Antibody variants against a Variovorax NUDIX hydrolase

An isoleucine on a strand of the target, a NUDIX hydrolase from Variovorax, meets both chains of the starting antibody Fv. The heavy chain hydrogen bonds to its backbone, while a light-chain leucine rests against it.

Target sequence: MSISDDTWPFSDAPNVACFTVRSIMNEAAPILLVFHDEDDGAWQMLPGGGADASEAMIVGLKQLVQLDETLVELANLPLGWFARREDKNSPWISRPRAEFPAD

Starting Fv: VH: EVQLVQSGAEVKKPGSSVKVSCKASGGTSNISAVSWVRQAPGQGLEWMGVIVRTYDIENYAQKFQGRVTITADESTSTAYMELSSLRSEDTAVYYCARLDDEDGSIYVDYWGQGTLVTVSS VL: NFMLTQPHSVSESPGKTVTISCTRSSGKVILWMVQWYQQRPGSAPTTVIYESNKRFSGVPDRFSGSIDSSSNSASLTISGLKTEDEADYYCQSLGVKTLAFVFGGGTKLTVL

Predicted starting complex, target first:
């Protein structure tokens, strides 16, 4: 089922800029880690391992949702939380950012 | 390869407006994403605002909110910055900075030569 | 938002190596997309490093960029210094969500 503007579940607009990485956008790596940052309300969509900052891209939130529609399950992810899953077929598990392992 | 050519220097009175143009030419001369940056005499670079057509983003620094408008015309490969209600502290060189929008990468690839705007009575 | 802090000036002799730091006051690992610009007196800035460690077209390979996440900082390193490298250097990063540009205060490099 495609997500349209009429059924958009996020409080953020579809064209809000989000951080992601080139491996997700260009190389079909799965999105396995999502942050909803407390500081600025930003969304980060990551492949699960440590991200190299030199891979960073800025894309629209709708572009990422179109790439992986399971992201709509995270529309209510609180500020200062993250969500993680084992693979693209696994359920999302959400936790406060303080529980994320230190680098 | 790409050149950004800005309009010429201007002398303005307080309370007036200025509109600076920035035309891209050569190479891939699109102007789909542009930031405007100014530099007062002897000072550092100060960001004013950005547009990004790919994401329908239009955003301005809080200091300039309500006084600045950034636009772009893709048919003429020209971006514009208009600053209203000018004051003497707006005296600066104004730069256009084209953002590379290749695959969502957002960094400045080319800078315009700068436009001096002098605000004096 | 955040601030980028640079030293006001650095100096070093021709042929030596200099490192210019850029410390981010707060941030996320993914937010370390740091750019470096060179501005010679009377000229517009030009892009030297983009995406933290990539050299812009035509930039000599003696220029390099790096990130140190433990100190929340970026560095521009110039080896084999030449007198033509004397300029002001600015770091810049993006705010997430709004794409706000944040510039460091600039560093005057003197080659003497």
């Amino acid at each position: 089922m495609s997500i349209s503007d009429d059924t958009w579940p996020f409080s953020d607009a579809p064209n809000v800029a989000c951080f992601t990485v080139r491996s997700i956008m260009n190389e079909a790596a799965p999105i396995l880690l999502v942050f909803h940052d407390e500081d600025d309300g930003a969304w980060q969509m990551l492949p699960g391992g440590g991200a190299d900052a030199s891979e960073a891209m800025i894309v629209g939130l709708k572009q990422l949702v179109q790439l992986d529609e399971t992201l709509v399950e995270l529309a209510n992810l609180p500020l200062g939380w993250f969500a993680r899953r084992e693979d693209k077929n696994s359920p999302w598990i959400s936790r406060p950012r303080a529980e994320f392992p230190a680098d | 390869e790409v050149q950004l050519v800005q309009s010429g220097a201007e002398v303005k009175k307080p309370g007036s407006s200025v509109k600076v143009s920035c035309k891209a030419s050569g190479g891939t001369s699109n102007i789909s994403a542009v930031s405007w940056v100014r530099q007062a005499p002897g000072q550092g670079l100060e960001w004013m605002g950005v547009i990004v057509r790919t994401y329908d983003i239009e955003n301005y620094a809080q200091k300039f909110q309500g006084r600045v408008t950034i636009t772009a015309d893709e048919s003429t490969s020209t971006a514009y910055m208009e600053l209203s209600s000018l004051r003497s502290e707006d005296t600066a060189v104004y730069y256009c900075a084209r953002l590379d929008d290749e695959d969502g990468s957002i960094y400045v690839d080319y800078w315009g030569q700068g436009t001096l705007v002098t605000v004096s009575s | 938002n955040f601030m980028l802090t640079q030293p006001h000036s650095v100096s070093e002799s021709p042929g030596k190596t200099v490192t210019i730091s850029c410390t981010r006051s707060s941030g996320k690992v993914i937010l370390w997309m740091v750019q470096w610009y060179q501005q010679r007196p009377g000229s517009a800035p030009t892009t030297v490093i983009y995406e933290s460690n990539k050299r812009f077209s035509g930039v000599p390979d003696r220029f390099s960029g790096s990130i140190d996440s433990s100190s929340n900082s970026a560095s521009l390193t110039i080896s084999g210094l030449k007198t033509e490298d004397e300029a002001d250097y600015y770091c810049q990063s993006l705010g997430v969500k709004t794409l706000a540009f944040v510039f460091g205060g600039g560093t005057k490099l003197t080659v003497l």

Antibody residues carry H: for heavy or L: for light, target residues have no prefix, and numbering is sequential along each chain. All structures and changes in binding are computed rather than measured. The starting Fv serves as the current lead until a variant outranks it.

Is the L:Val96 to Asp variant expected to be a stronger binder?

Prediction: No, a weaker one. Valine lies against the target's Asp40 and Ala42, whereas the variant cannot be placed reliably. A carboxylate here probably repels Asp40 and gives up nonpolar contact.

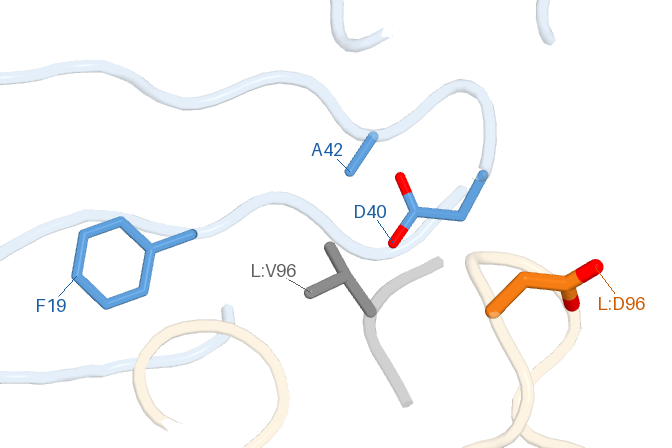
L:Val96 to Asp, with the old side chain gray, the new one orange, and target Phe19, Asp40 and Ala42 blue. Dashes in these pictures mark polar contacts in a single prediction; a bond that most other predictions lack is treated as absent in the text.

After L:Lys97 to Glu, should the antibody attach better than before?

Prediction: No, about as before. Lysine's salt bridge to Asp12, hydrogen bond to the Gly41 backbone and contact with Val16 disappear. New contacts may compensate: L:Trp32 bonds to Asp40, L:Leu94 meets Ile58, and L:Val96 pairs backbones with Ala17. Lysine stays.

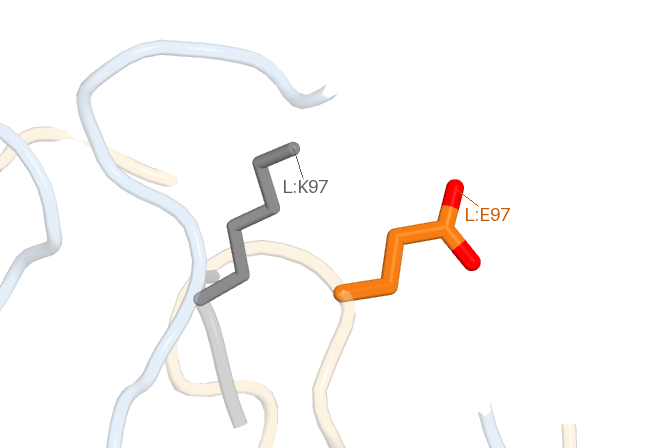
L:Lys97 to Glu, with the old binder laid onto the new pose.

Could H:Asp56 to Ser weaken the interaction?

Prediction: Unlikely; it should stay similar. Both residues hydrogen bond to Asn15 through their backbone, which presumably makes the side chain secondary. Aspartate stays.

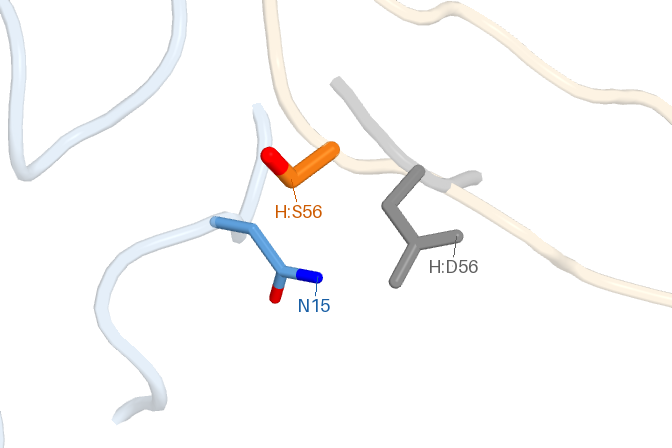
H:Asp56 to Ser beside target Asn15.

Is H:Ile57 to Thr an improvement over the current lead?

Prediction: Yes, an improvement, and it is carried forward. Isoleucine grazes Asn15 and Ala17, and the smaller, polar threonine only Asn15. The benefit may be indirect, as H:Tyr55 gains a hydrogen bond to the Val59 backbone and L:Met33 reaches Met57.

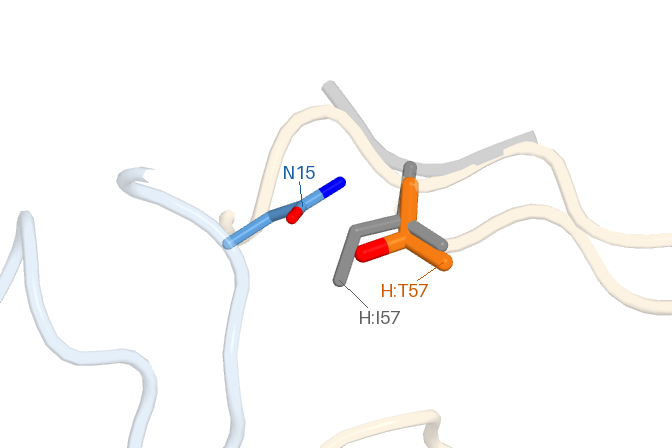
H:Ile57 to Thr near target Asn15, with the old binder laid onto the new pose.

Is the H:Ile106 to Glu variant expected to bind more strongly?

Prediction: No, far more weakly. Isoleucine brushes Ile58, and with glutamate no dependable pose emerges. Placing a charge beside that hydrophobic target residue is probably costly.

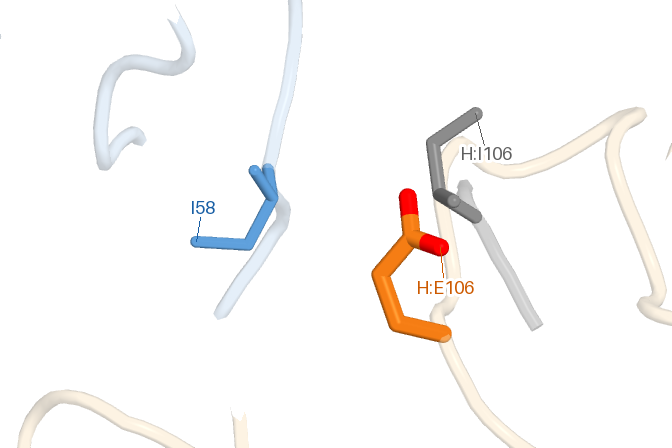
H:Ile106 to Glu beside target Ile58.

After H:Asp103 to Thr, should the antibody attach better?

Prediction: No, about as before. Either residue only skims Arg22, Asn26 and Met57. Elsewhere, L:Lys54 gains a hydrogen bond to the Ser54 backbone while H:Tyr55 loses its bond to Val59, perhaps an even trade. The current lead stands.

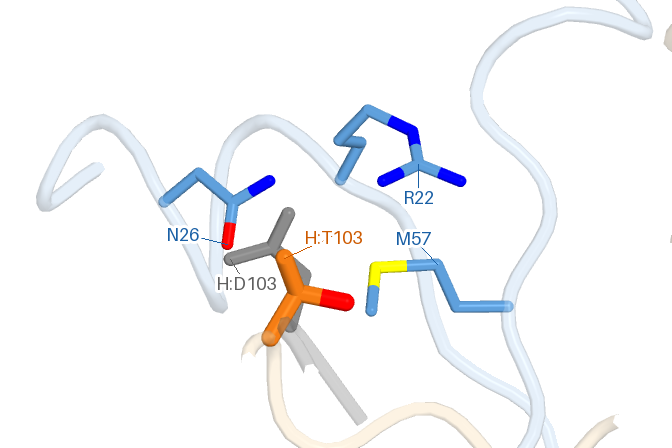
H:Asp103 to Thr near target Arg22, Asn26 and Met57.

Could L:Met33 to Trp together with L:Lys97 to Trp weaken the interaction?

Prediction: Yes, it likely weakens it greatly. Methionine covers Ala56, Met57 and Ile58, and lysine bonds to Asp12, Ala17 and Gly41. The variant has no convincing pose. Bulky rings may crowd either site, but the blame cannot be apportioned.

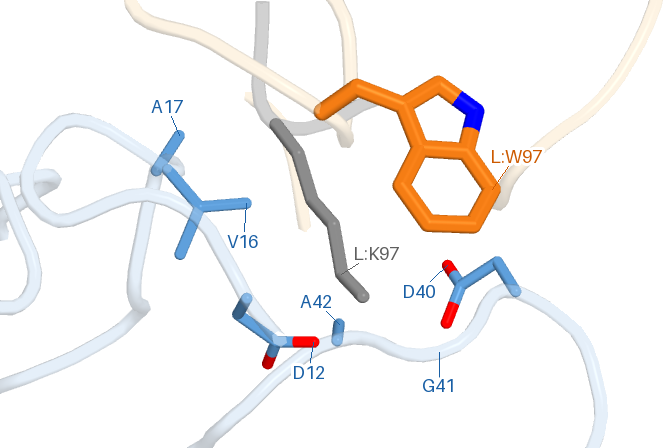
L:Lys97 to Trp among target Asp12, Val16, Ala17 and Gly41.

Is L:Ile30 to Arg an improvement over the current lead?

Prediction: Yes, an improvement, and it is kept. Isoleucine lightly contacts Phe19, and arginine extends that faint contact to Gln44. Positive charge may suit the nearby acidic stretch of Asp37, Asp39 and Asp40, though the contacts alone do not explain the gain.

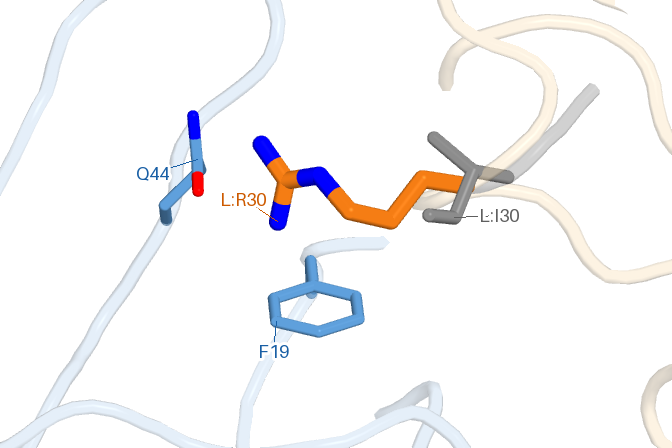
L:Ile30 to Arg near target Phe19 and Gln44.

Is the L:Leu31 to Val variant expected to be a stronger binder?

Prediction: No, a weaker one. Leucine presses against Phe19 and Gln44, while valine, apparently too short, only grazes them and their neighbors. Also lost are the salt bridge from L:Lys28 to Asp37 and hydrogen bonds from H:Tyr55 to Ile58 and L:Lys97 to Gly41.

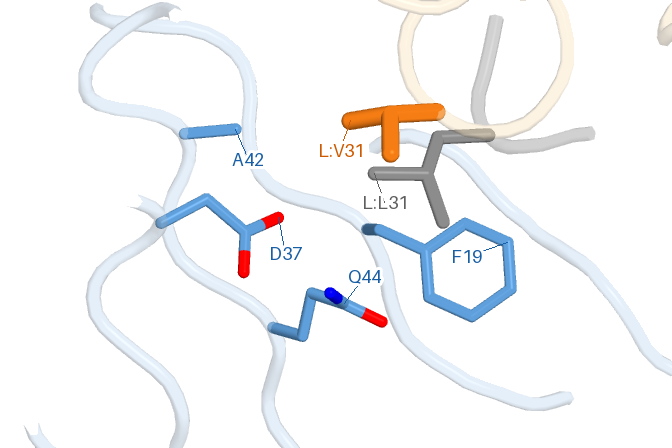
L:Leu31 to Val near target Phe19, Asp37, Ala42 and Gln44.

After H:Asp103 to Tyr and L:Lys97 to His, should the antibody attach better?

Prediction: No, much less well. In the current lead, aspartate forms a salt bridge with Arg22, and lysine with Asp12. The variant cannot be positioned with confidence, plausibly because both charge pairs go, although neither change is tested alone.

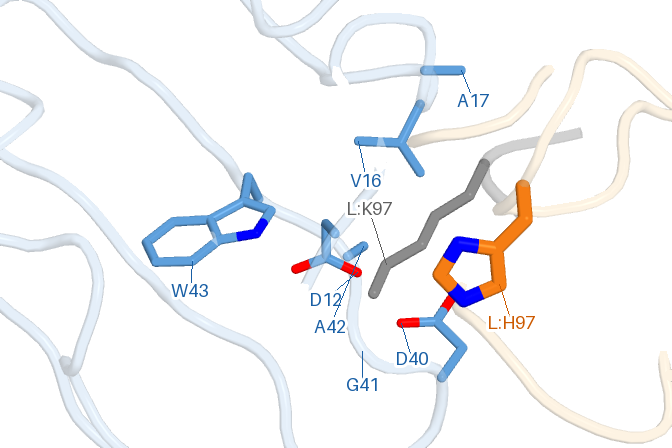
L:Lys97 to His among target Asp12, Val16, Ala17 and Gly41.

Could L:Lys97 to Met weaken the interaction?

Prediction: Yes, it likely weakens it. Methionine is long but uncharged, and keeps none of lysine's links to Asp12, Val16, Ala17 and Gly41. Unlike glutamate earlier, it brings no new contacts elsewhere, which may explain the difference.

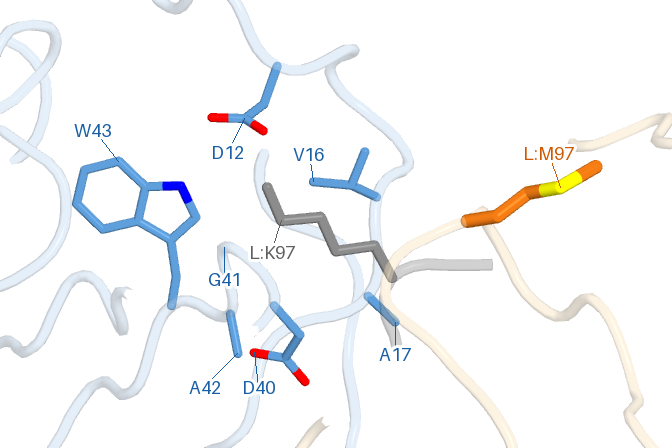
L:Lys97 to Met among target Asp12, Val16, Ala17 and Gly41.

Is H:Tyr55 to Arg an improvement over the current lead?

Prediction: Yes, an improvement, and it is adopted. Arginine keeps the hydrogen bond to the Ile58 backbone but drops tyrosine's packing against Val59 and Gly60. H:Ser105 and L:Glu51 also let go of Arg22, and L:Met33 of Met57, so the contacts leave this gain unexplained.

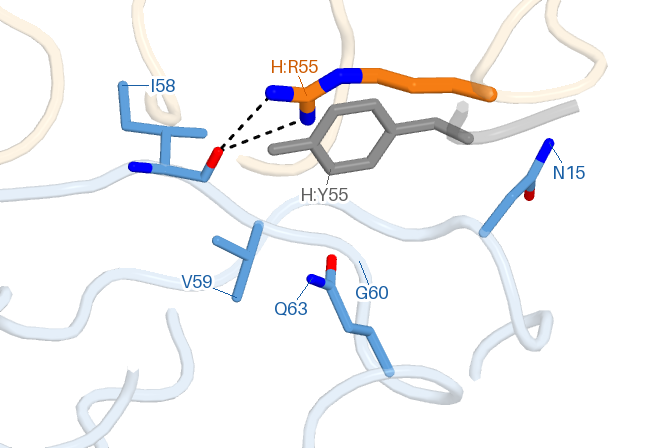
H:Tyr55 to Arg near target Asn15, Ile58, Val59, Gly60 and Gln63.

Is the L:Met33 to Leu variant expected to bind more strongly?

Prediction: No, more weakly. Both side chains sit against Ala56 and Ile58, and H:Ser105 and L:Glu51 even regain Arg22. Leucine's shape may fit less well, but the contacts show no clear cause.

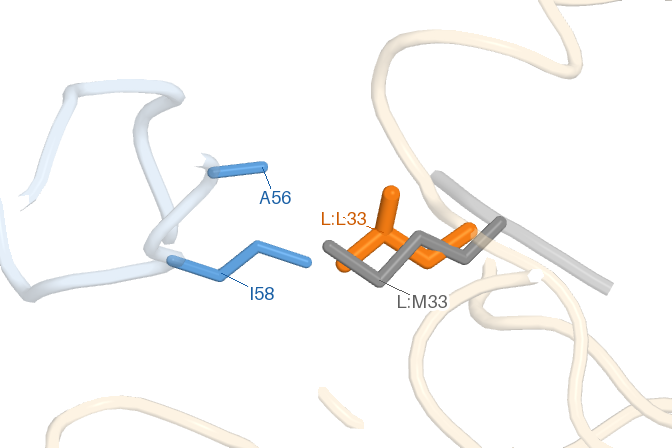
L:Met33 to Leu beside target Ala56 and Ile58.

After H:Leu99 to Ile, should the antibody attach better?

Prediction: No, about as before. Neither isomer makes lasting contact with the target, so the swap probably matters little to the interface. Leucine stays.

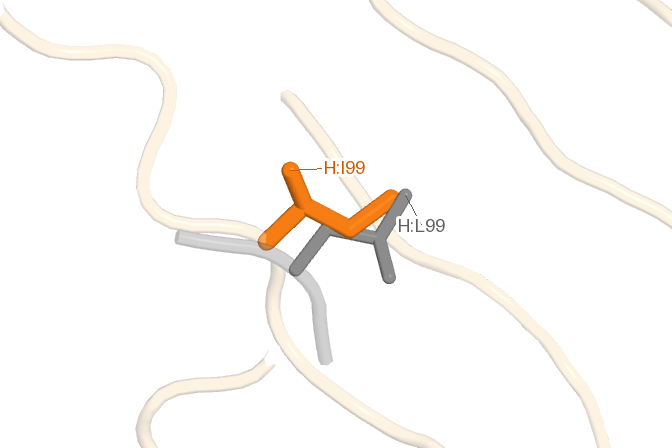
A close-up of H:Leu99 to Ile.

Could L:Met33 to Thr weaken the interaction?

Prediction: Yes, it likely weakens it. Methionine's contacts with Ala56 and Ile58 vanish. Threonine seems too small and polar to cover this hydrophobic patch.

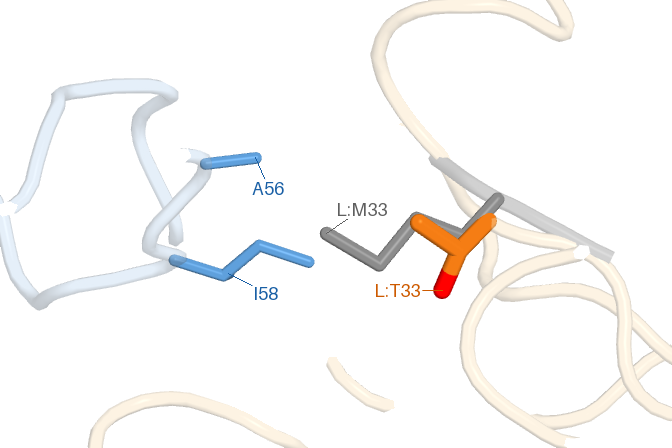
L:Met33 to Thr near target Ala56 and Ile58.

Is H:Asp103 to Gln an improvement over the current lead?

Prediction: No, it is on par, and aspartate stays. Both residues bond to Arg22 through their backbone, and L:Glu51 recovers its salt bridge to that arginine. As with threonine, the charge here appears dispensable.

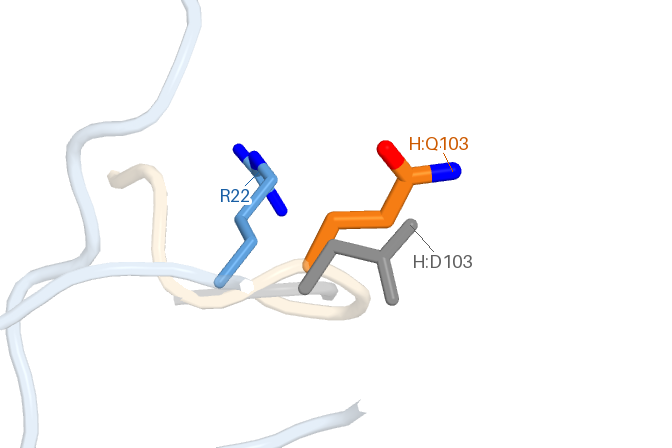
H:Asp103 to Gln beside target Arg22.

Is the variant combining H:Ser29 to Leu and L:Met33 to Ile expected to be a stronger binder?

Prediction: Yes, stronger, and both changes are carried forward. Neither residue at H:29 contacts the target consistently, while L:Ile33 adds Phe19 to methionine's partners, Ala56 and Ile58. The pose shifts: H:Arg55 and H:Ile106 settle against Ile58, and the H:Arg55 backbone bonds to Asn15. Meanwhile L:Lys28 loses Asp37, L:Leu31 its packing against Gln44, and L:Trp32 its contact with Ala17. Fuller hydrophobic coverage is a plausible reason, but neither change can be credited alone.

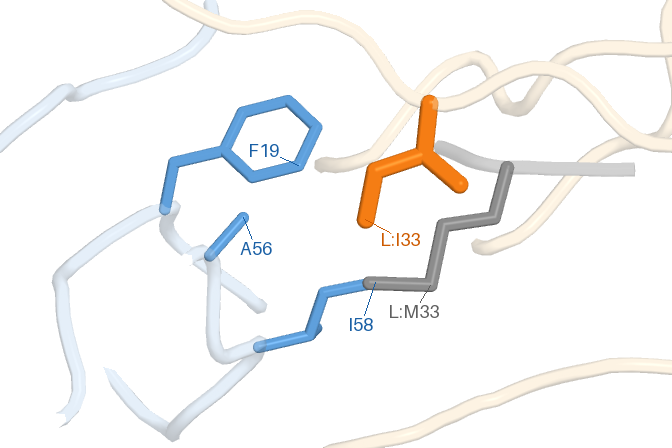
L:Met33 to Ile beside target Phe19, Ala56 and Ile58.

After L:Arg30 to Phe and L:Leu94 to Asn, should the antibody attach better?

Prediction: No, less well. Arginine now lies along Phe35, Leu46 and Phe100; phenylalanine keeps these and adds Gly50. Asparagine loses leucine's light contact with Asp40 and Ile58. Along the target's acidic stretch, L:Phe2 and L:Val29 lose packing, while L:Ser26 gains it and L:Lys28 gains salt bridges. These mixed effects single out neither change.

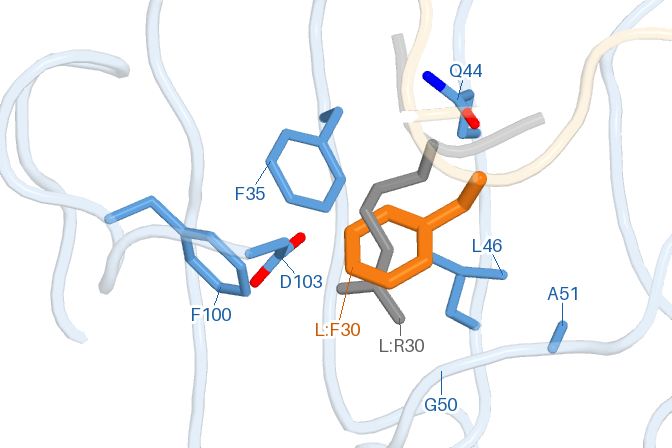
L:Arg30 to Phe among target Phe35, Leu46, Gly50 and Phe100.

The best design overall combines H:Ser29 to Leu, H:Tyr55 to Arg, H:Ile57 to Thr, L:Ile30 to Arg and L:Met33 to Ile. It is predicted to bind far better than the start, and its interface is modelled with confidence.

Final Fv: VH: EVQLVQSGAEVKKPGSSVKVSCKASGGTLNISAVSWVRQAPGQGLEWMGVIVRTRDTENYAQKFQGRVTITADESTSTAYMELSSLRSEDTAVYYCARLDDEDGSIYVDYWGQGTLVTVSS VL: NFMLTQPHSVSESPGKTVTISCTRSSGKVRLWIVQWYQQRPGSAPTTVIYESNKRFSGVPDRFSGSIDSSSNSASLTISGLKTEDEADYYCQSLGVKTLAFVFGGGTKLTVL

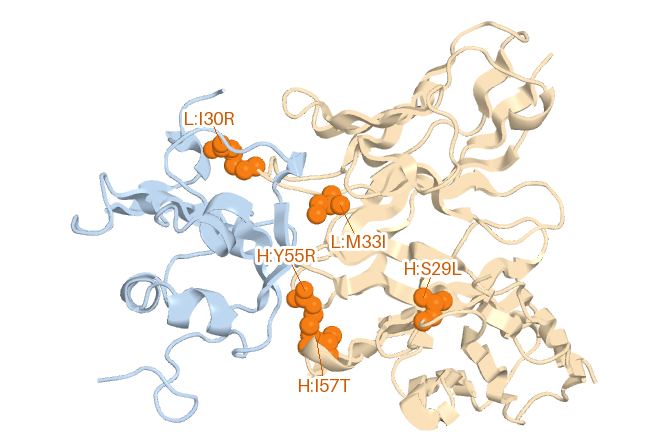
The final complex, with the target pale blue, the binder pale orange and side chains that differ from the start as orange spheres.

For this target, the predictions favor nonpolar coverage of the strand residues Phe19, Ala56 and Ile58, supplied by L:Leu31, L:Ile33, L:Val96 and H:Ile106. Shape appears to matter as well as hydrophobicity, since valine at L:31 and leucine at L:33 both fall short. H:Gly104 and H:Arg55 hydrogen bond to the Ile58 backbone, and threonine is preferred to isoleucine nearby at H:57.

Around that core, the predictions favor long, basic side chains: L:Arg30 lies across Phe35, Leu46 and Phe100, and L:Lys97 pairs with Asp12, although glutamate is tolerated there when other contacts form. L:Arg24 pairs with Asp39 and Asp40, and the acidic L:Glu51 with Arg22, though neither is varied. Positions H:56, H:99 and H:103 accept the single changes tried. The predictions argue against acids at L:96 or H:106, a small polar residue at L:33, and paired aromatic replacements involving L:Lys97.